Substitutions in a nanobody against a Paenibacillus carrier domain-containing protein

Target sequence: MNREEIERKVTAIVAQLLGTPDVERSVRLLGPQGVLDSVTVVRLIVWLEQEFQTTFDEEDLLIESLSSVDHIVRFIEERVSLPHGADSGRNN

Starting nanobody sequence: QVQLQESGGGLVQAGGSLRLSCVASGRTVSDYYLVWFRQAPGKERKFVAAINDGITLYAESVKGRFTISRDNAKNTVHLQMNSLKPEDTAVYYCHSIDRGSLEEYWGKGTQVTVSS

This is the structural model for those sequences.
Amino acid sequence: MNREEIERKVTAIVAQLLGTPDVERSVRLLGPQGVLDSVTVVRLIVWLEQEFQTTFDEEDLLIESLSSVDHIVRFIEERVSLPHGADSGRNN
Amino acid sequence: QVQLQESGGGLVQAGGSLRLSCVASGRTVSDYYLVWFRQAPGKERKFVAAINDGITLYAESVKGRFTISRDNAKNTVHLQMNSLKPEDTAVYYCHSIDRGSLEEYWGKGTQVTVSS
Repeated sequence: MNREEIERKVTAIVAQLLGTPDVERSVRLLGPQGVLDSVTVVRLIVWLEQEFQTTFDEEDLLIESLSSVDHIVRFIEERVSLPHGADSGRNN
Repeated sequence: QVQLQESGGGLVQAGGSLRLSCVASGRTVSDYYLVWFRQAPGKERKFVAAINDGITLYAESVKGRFTISRDNAKNTVHLQMNSLKPEDTAVYYCHSIDRGSLEEYWGKGTQVTVSS
């Protein structure tokens, strides 16, 4: 799975959760200034796990790692390009 | 179909403890992402804690005070709440999302009131 495909899938998930056809890649999704409420954040995590056939752990769910479409795309690209587990780059 | 039923709420003094339970019927709890949310009057529901396949997550405001755990044999998830504060006063909801179908289920909630 290449970066363009990952980007399309992540953007589609986020667009559906936000109810808009277009999503700015750098908009903050998570945290106190994020546009998603707590329930929608849980949906985002579950939908990403289903789409990419992976399971996030506590280190993966650090707010900065999944804080925007851009961050999510990079995070997913690292996981699908490498065996899951001890990737030291997860925190950014 | 899954039904979620919360229990264990009540009135407690600040500094006290309560243990909430969420019993899932219809499917095993290990097949679902199980989440506790809470909602104070006039506010949005806020994430409290989640458990998925042994992995646990906590809101920063409850880390070190709350512990989520599950008993797969009883299809039950627990939330142990220690060192309770008046700001923990809310209706606590059990929520699940089936990872395969993405279907969502909510319990009816249990009231927790922490008096100062």

The site was a mostly helical face of the target, with hydrophobic V39, V42, V46 and W47 beside R43, E49 and Q50, and an adjoining stretch from T54 to L61. Numbering ran sequentially along each chain, not by an antibody scheme. All structures, and all gains and losses in binding, were computed rather than measured. Each variant was made from the parent sequence, the best design at that point, and compared with it.

Variant 1. N52Q was computed to be negative for binding. In CDR2, N52 had only grazed target E49 and T55. Glutamine kept the amide but added a methylene, and the complex could no longer be modelled reliably. The extra length may have been hard to accommodate.

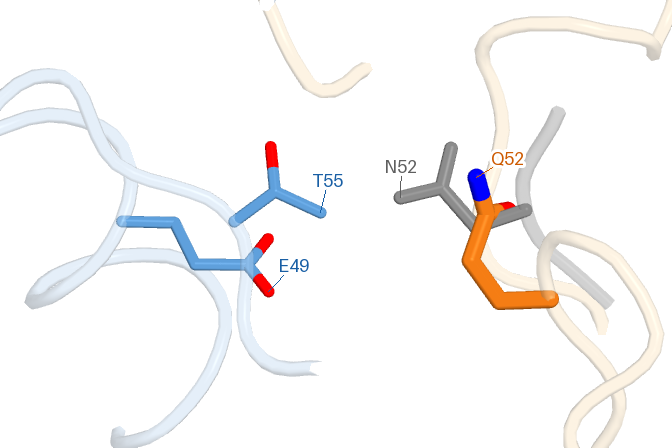
N52Q near target E49 and T55, with the old side chain gray, the new one orange and target residues blue. These views use one predicted model apiece and draw its polar contacts as dashes; the text goes by what most predictions agree on, which may be fewer bonds.

Variant 2. The predicted affinity of N52G/G100Y came out far behind the parent sequence. The pair removed the amide near target E49 and put a large ring in CDR3, where G100 had brushed target Q50. No dependable pose emerged, and neither substitution could be singled out.

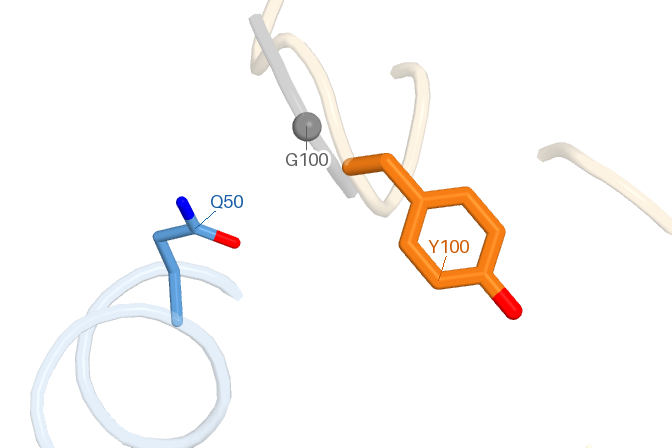
G100Y beside target Q50.

Variant 3. With L102I, the parent sequence remained by far the better predicted binder. CDR3 residue L102 had rested against target W47 and Q50, whereas the isoleucine variant had no clear placement. Since the two side chains are isomers, branching nearer the backbone was a likelier problem than hydrophobicity.

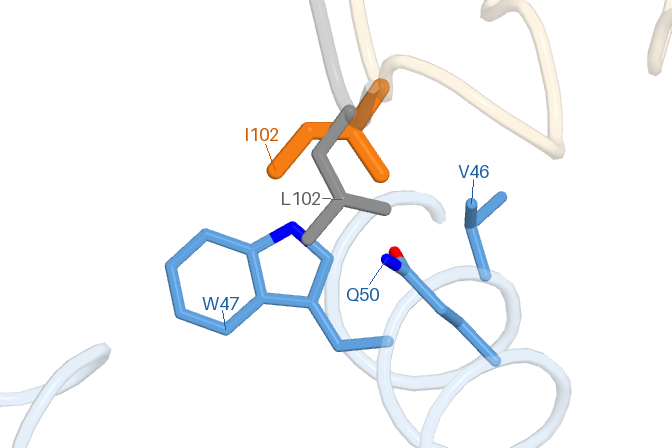
L102I with target V46, W47 and Q50.

Variant 4. Binding was evaluated for I97Q/G100Y, which hurt it badly in the model. I97 in CDR3 had covered target V42, R43 and V46. A polar amide on that largely nonpolar patch could have been costly, as could tyrosine near target Q50, but the uncertain pose left this open.

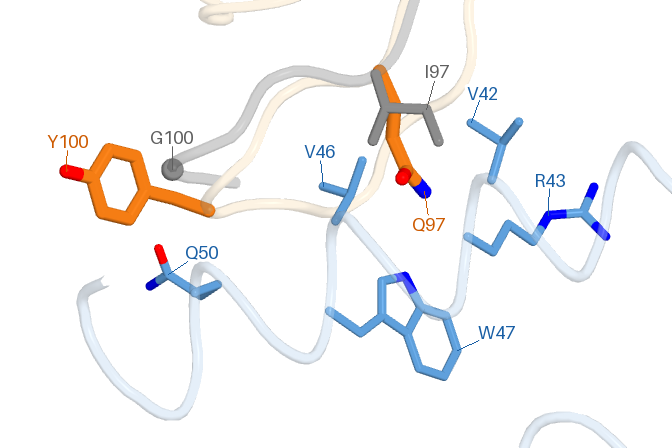
I97Q/G100Y laid onto the earlier design's pose, with target V42, R43, V46 and Q50.

Variant 5. L102F/E104Q gave a much looser predicted binder, with no trustworthy pose. It enlarged the side chain facing target W47 and removed the charge that let E104, also in CDR3, form a salt bridge with target R43. Either might have contributed.

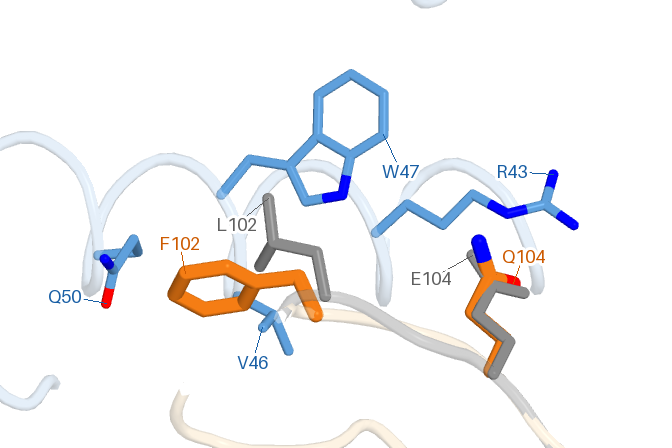
L102F/E104Q laid onto the earlier design's pose, with target R43, W47 and Q50.

Variant 6. Y58H/I97T was computed to be positive for binding. In CDR2, Y58 had made no lasting contact, while H58 formed a backbone hydrogen bond with target E58. The smaller T97 kept target V46 but gave up V42 and R43. The new bond may have outweighed the lost packing, though the effects were not separated. Both substitutions entered the parent sequence.

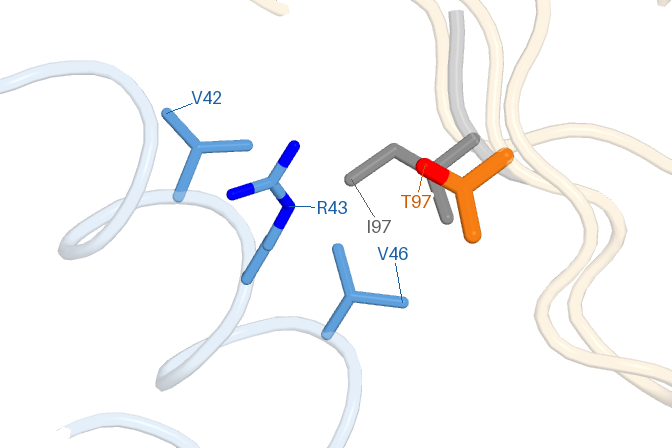
I97T with target V42, R43 and V46.

Variant 7. The modelled affinity of I55T/L102F fell far behind. In CDR2, threonine still met target T55 and D57, as isoleucine had, and F102 still lay against target W47 and Q50. These unchanged partners did not explain the loss.

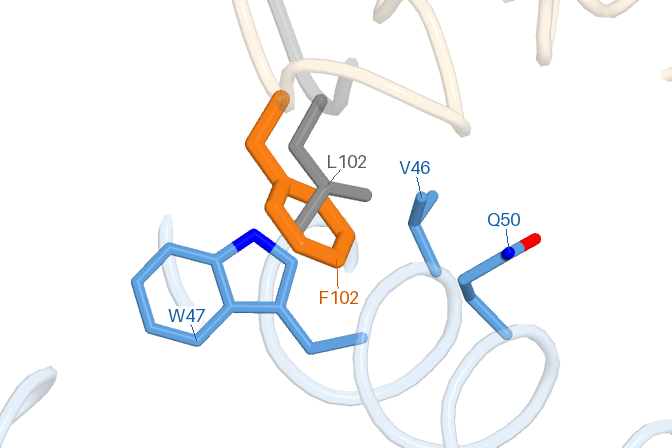
L102F with target V46, W47 and Q50.

Variant 8. Y33I/N52E left the parent sequence much the stronger predicted binder. Y33 in CDR1 had lain against target I45 and V46, and N52 had by now formed a hydrogen bond to target E49. The variant could not be placed with confidence. Losing the ring and setting one carboxylate beside another were both plausible causes.

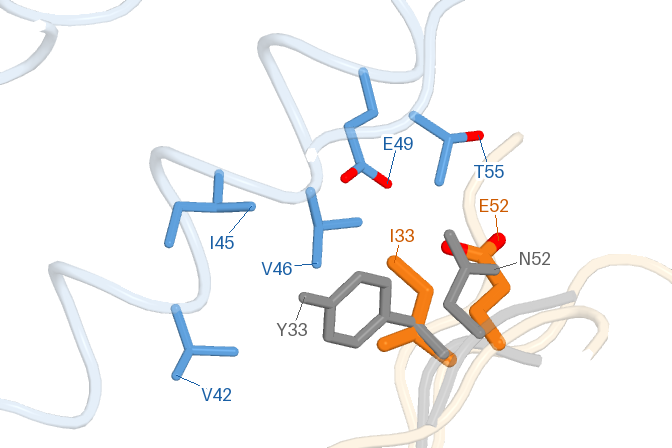
Y33I/N52E laid onto the earlier design's pose, with target I45, V46 and E49.

Variant 9. L102F was evaluated alone and hurt predicted binding. Phenylalanine kept target W47 and Q50 and also reached V46, so wider contact did not mean a better fit. The loss was smaller than in variant 7, suggesting that I55T had added to the damage there.

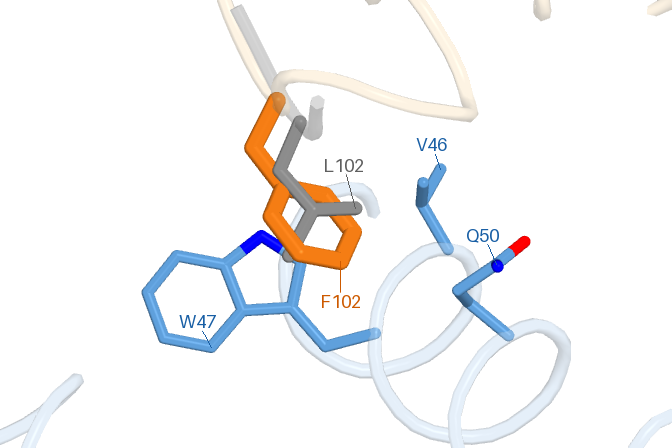
L102F beside target V46, W47 and Q50.

Variant 10. D31S/T97I made a looser binder in the prediction. Neither aspartate nor serine at CDR1 position 31 held a steady contact. I97 regained target V42 and R43, but binder N52 lost its hydrogen bond to target E49. That may have offset the packing, although it could not be traced to either substitution.

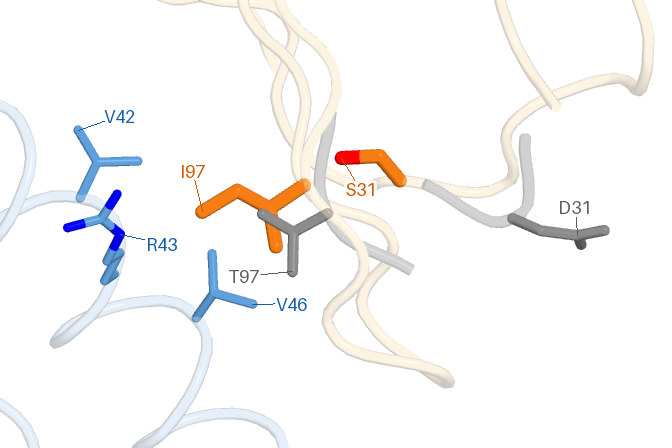
D31S/T97I with target V42, R43 and V46.

Variant 11. N52Y was computed to be strongly negative for binding. It replaced the amide bonded to target E49 with a bulky ring, and no reliable pose remained. Together with N52Q, this suggested little room for a larger residue.

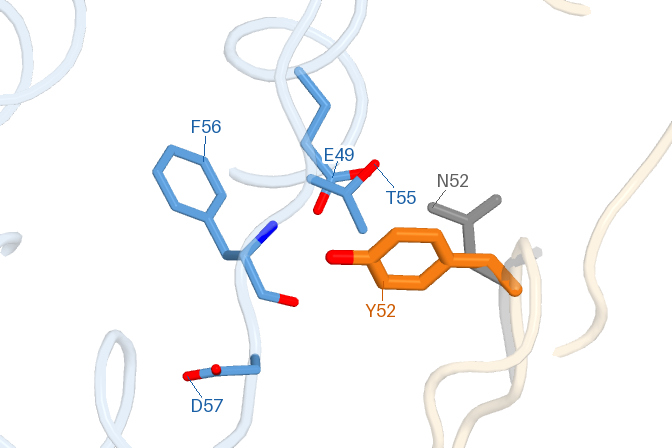
N52Y laid onto the earlier design's pose, with target E49, T55, F56 and D57.

Variant 12. The predicted affinity of Y33F came out behind. Phenylalanine kept tyrosine's contacts with target I45 and V46 and added V42. The tyrosine hydroxyl therefore seemed useful, though the contacts did not show why.

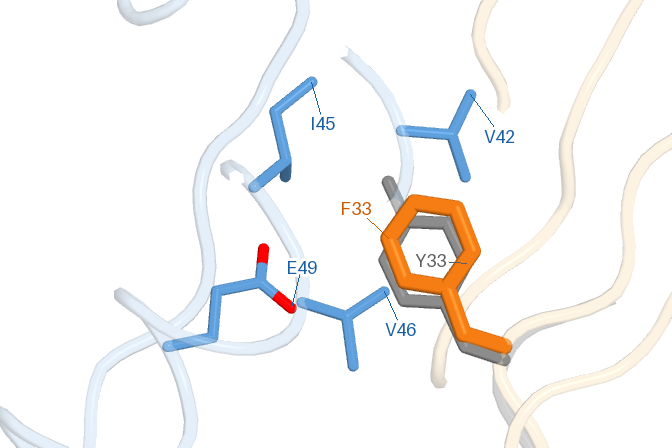
Y33F with target V42, I45, V46 and E49.

Variant 13. Against Y33I, the parent sequence was expected to bind far better. The pose became uncertain, as in variant 8, so this substitution sufficed without N52E. Isoleucine presumably could not cover target I45 and V46 as a flat ring did.

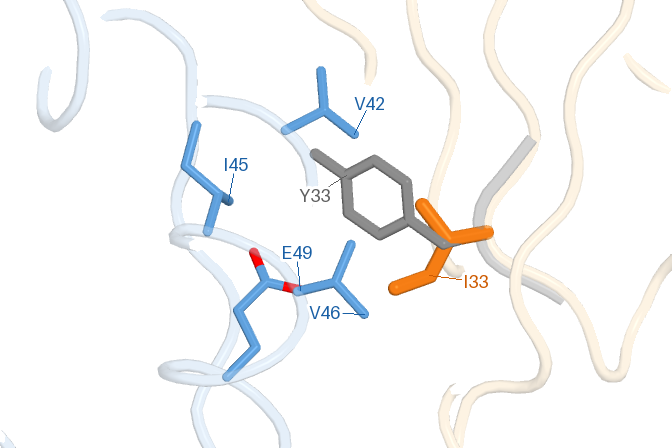
Y33I laid onto the earlier design's pose, with target V42, I45, V46 and E49.

Variant 14. Binding was modelled for L57F, which helped it. In CDR2, leucine had touched target D57, E58 and L61. Phenylalanine kept these and also reached target F56, probably because its broader ring filled this partly hydrophobic surface better. L57F was carried into the parent sequence.

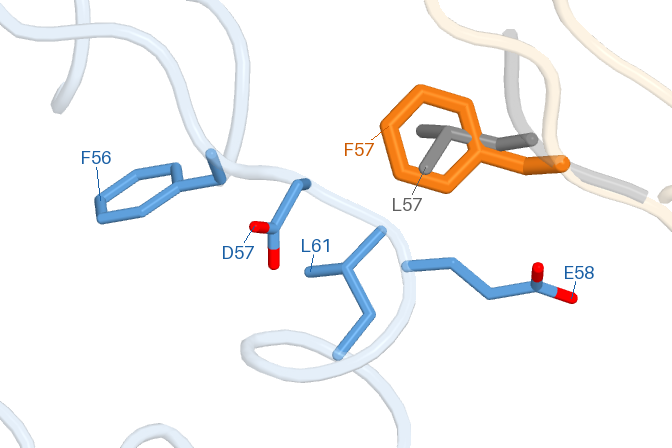
L57F with target F56, D57, E58 and L61.

Variant 15. I55Y/T56S produced a far looser predicted binder. Where I55 had touched target D57, tyrosine added target T55 and F56, including a hydrogen bond to the F56 backbone. Binder S56 only skimmed target E58, as threonine had. The contacts gave no reason for the decline.

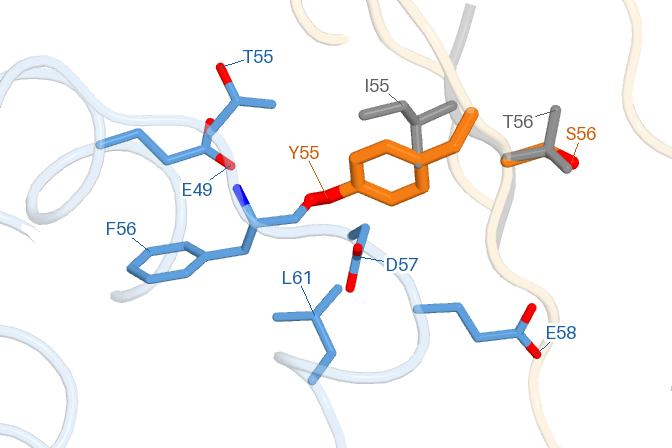
I55Y/T56S with target T55, F56, D57 and E58.

Variant 16. Y33V/T97S was computed to be strongly negative for binding. Both substitutions shrank side chains that had met target V46, and no convincing pose was found. The result resembled the earlier losses of the Y33 ring, but the part played by S97 was unknown.

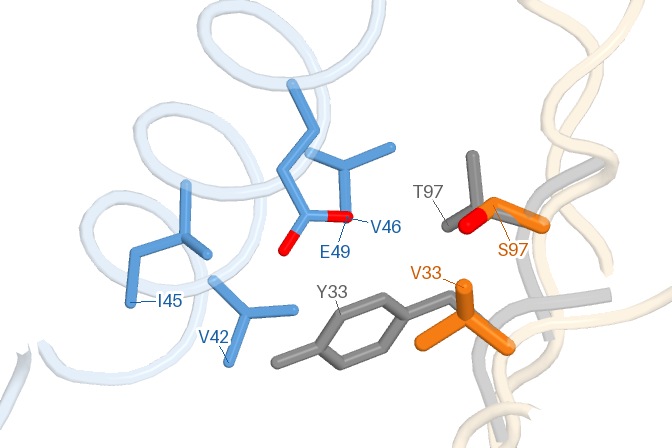
Y33V/T97S laid onto the earlier design's pose, with target V42, I45, V46 and E49.

Variant 17. The predicted affinity of I55R/T97I came out ahead. R55 gave up isoleucine's contact with target D57 but formed a salt bridge with target E49, lay against target T55 and hydrogen-bonded to the target F56 backbone. I97 again covered target V42 and R43 as well as V46.

Nearby, binder Y33 left target I45 to touch and hydrogen-bond with E49, binder N52 lost its bond to E49, and framework F47 reached target V42. Since T97I had also appeared in a weaker variant, charge pairing by R55 was an attractive explanation, but it was never isolated. Both substitutions joined the parent sequence.

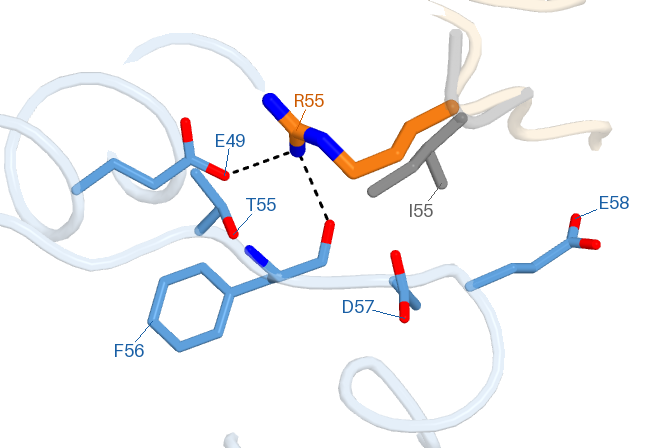
I55R with target E49, T55, F56, D57 and E58.

Variant 18. With L102W, the parent sequence stayed much the better predicted binder. Tryptophan met target W47 and Q50 as leucine had, but binder G100 lost its backbone hydrogen bond to Q50. The large indole may have disturbed CDR3, in keeping with a position sensitive to shape.

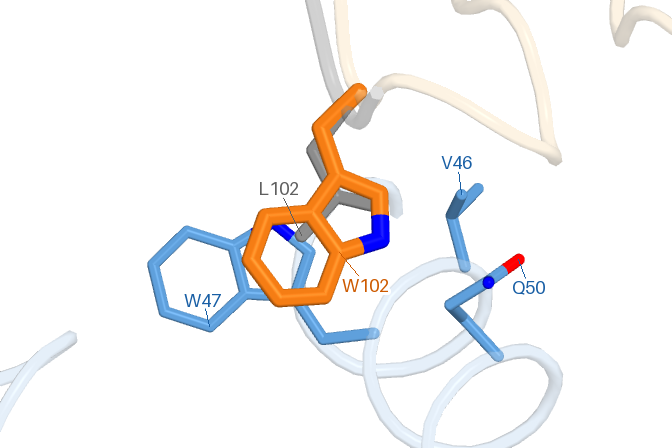
L102W with target V46, W47 and Q50.

The best design overall was variant 17: QVQLQESGGGLVQAGGSLRLSCVASGRTVSDYYLVWFRQAPGKERKFVAAINDGRTFHAESVKGRFTISRDNAKNTVHLQMNSLKPEDTAVYYCHSIDRGSLEEYWGKGTQVTVSS

It carried I55R/L57F/Y58H relative to the start, with position 97 back at isoleucine. It was predicted to bind far better than the starting nanobody, and its interface was modelled with confidence.

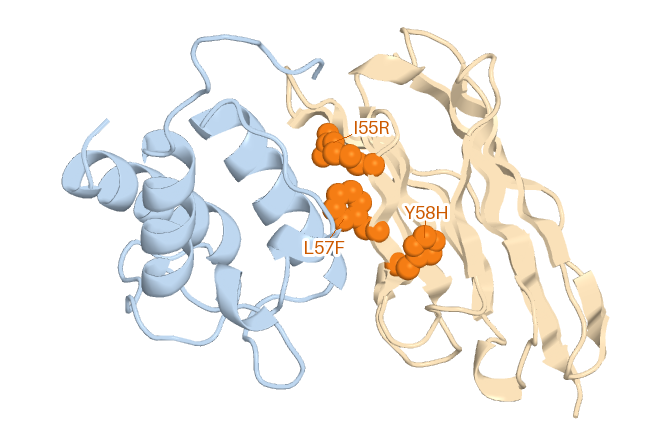
The final complex, with the target pale blue, the binder pale orange and side chains that differ from the start as orange spheres.

For this target, the predictions favored a hydrophobic core with polar partners around it. Binder V35, F37, F47, I97 and W106 covered the patch formed by target V39, V42 and V46, although threonine at 97 also appeared in an improved design. Position 33 did best with tyrosine, against target V46 and E49, and position 102 with leucine, against target W47 and Q50. Position 57 preferred phenylalanine to leucine beside target F56 and L61, and H58 made a backbone hydrogen bond with target E58. The favored design also paired opposite charges: binder R55 and R99 with target E49, binder K63 with target E58, and binder E104 with target R43.

The predictions argued against enlarging binder N52, removing the ring or hydroxyl of Y33, and replacing L102 with isoleucine or an aromatic residue. Tyrosine at 100 and tyrosine or threonine at 55 appeared only in unfavorable pairs, so the case against them was less direct. Extra contact alone did not reliably improve predicted binding.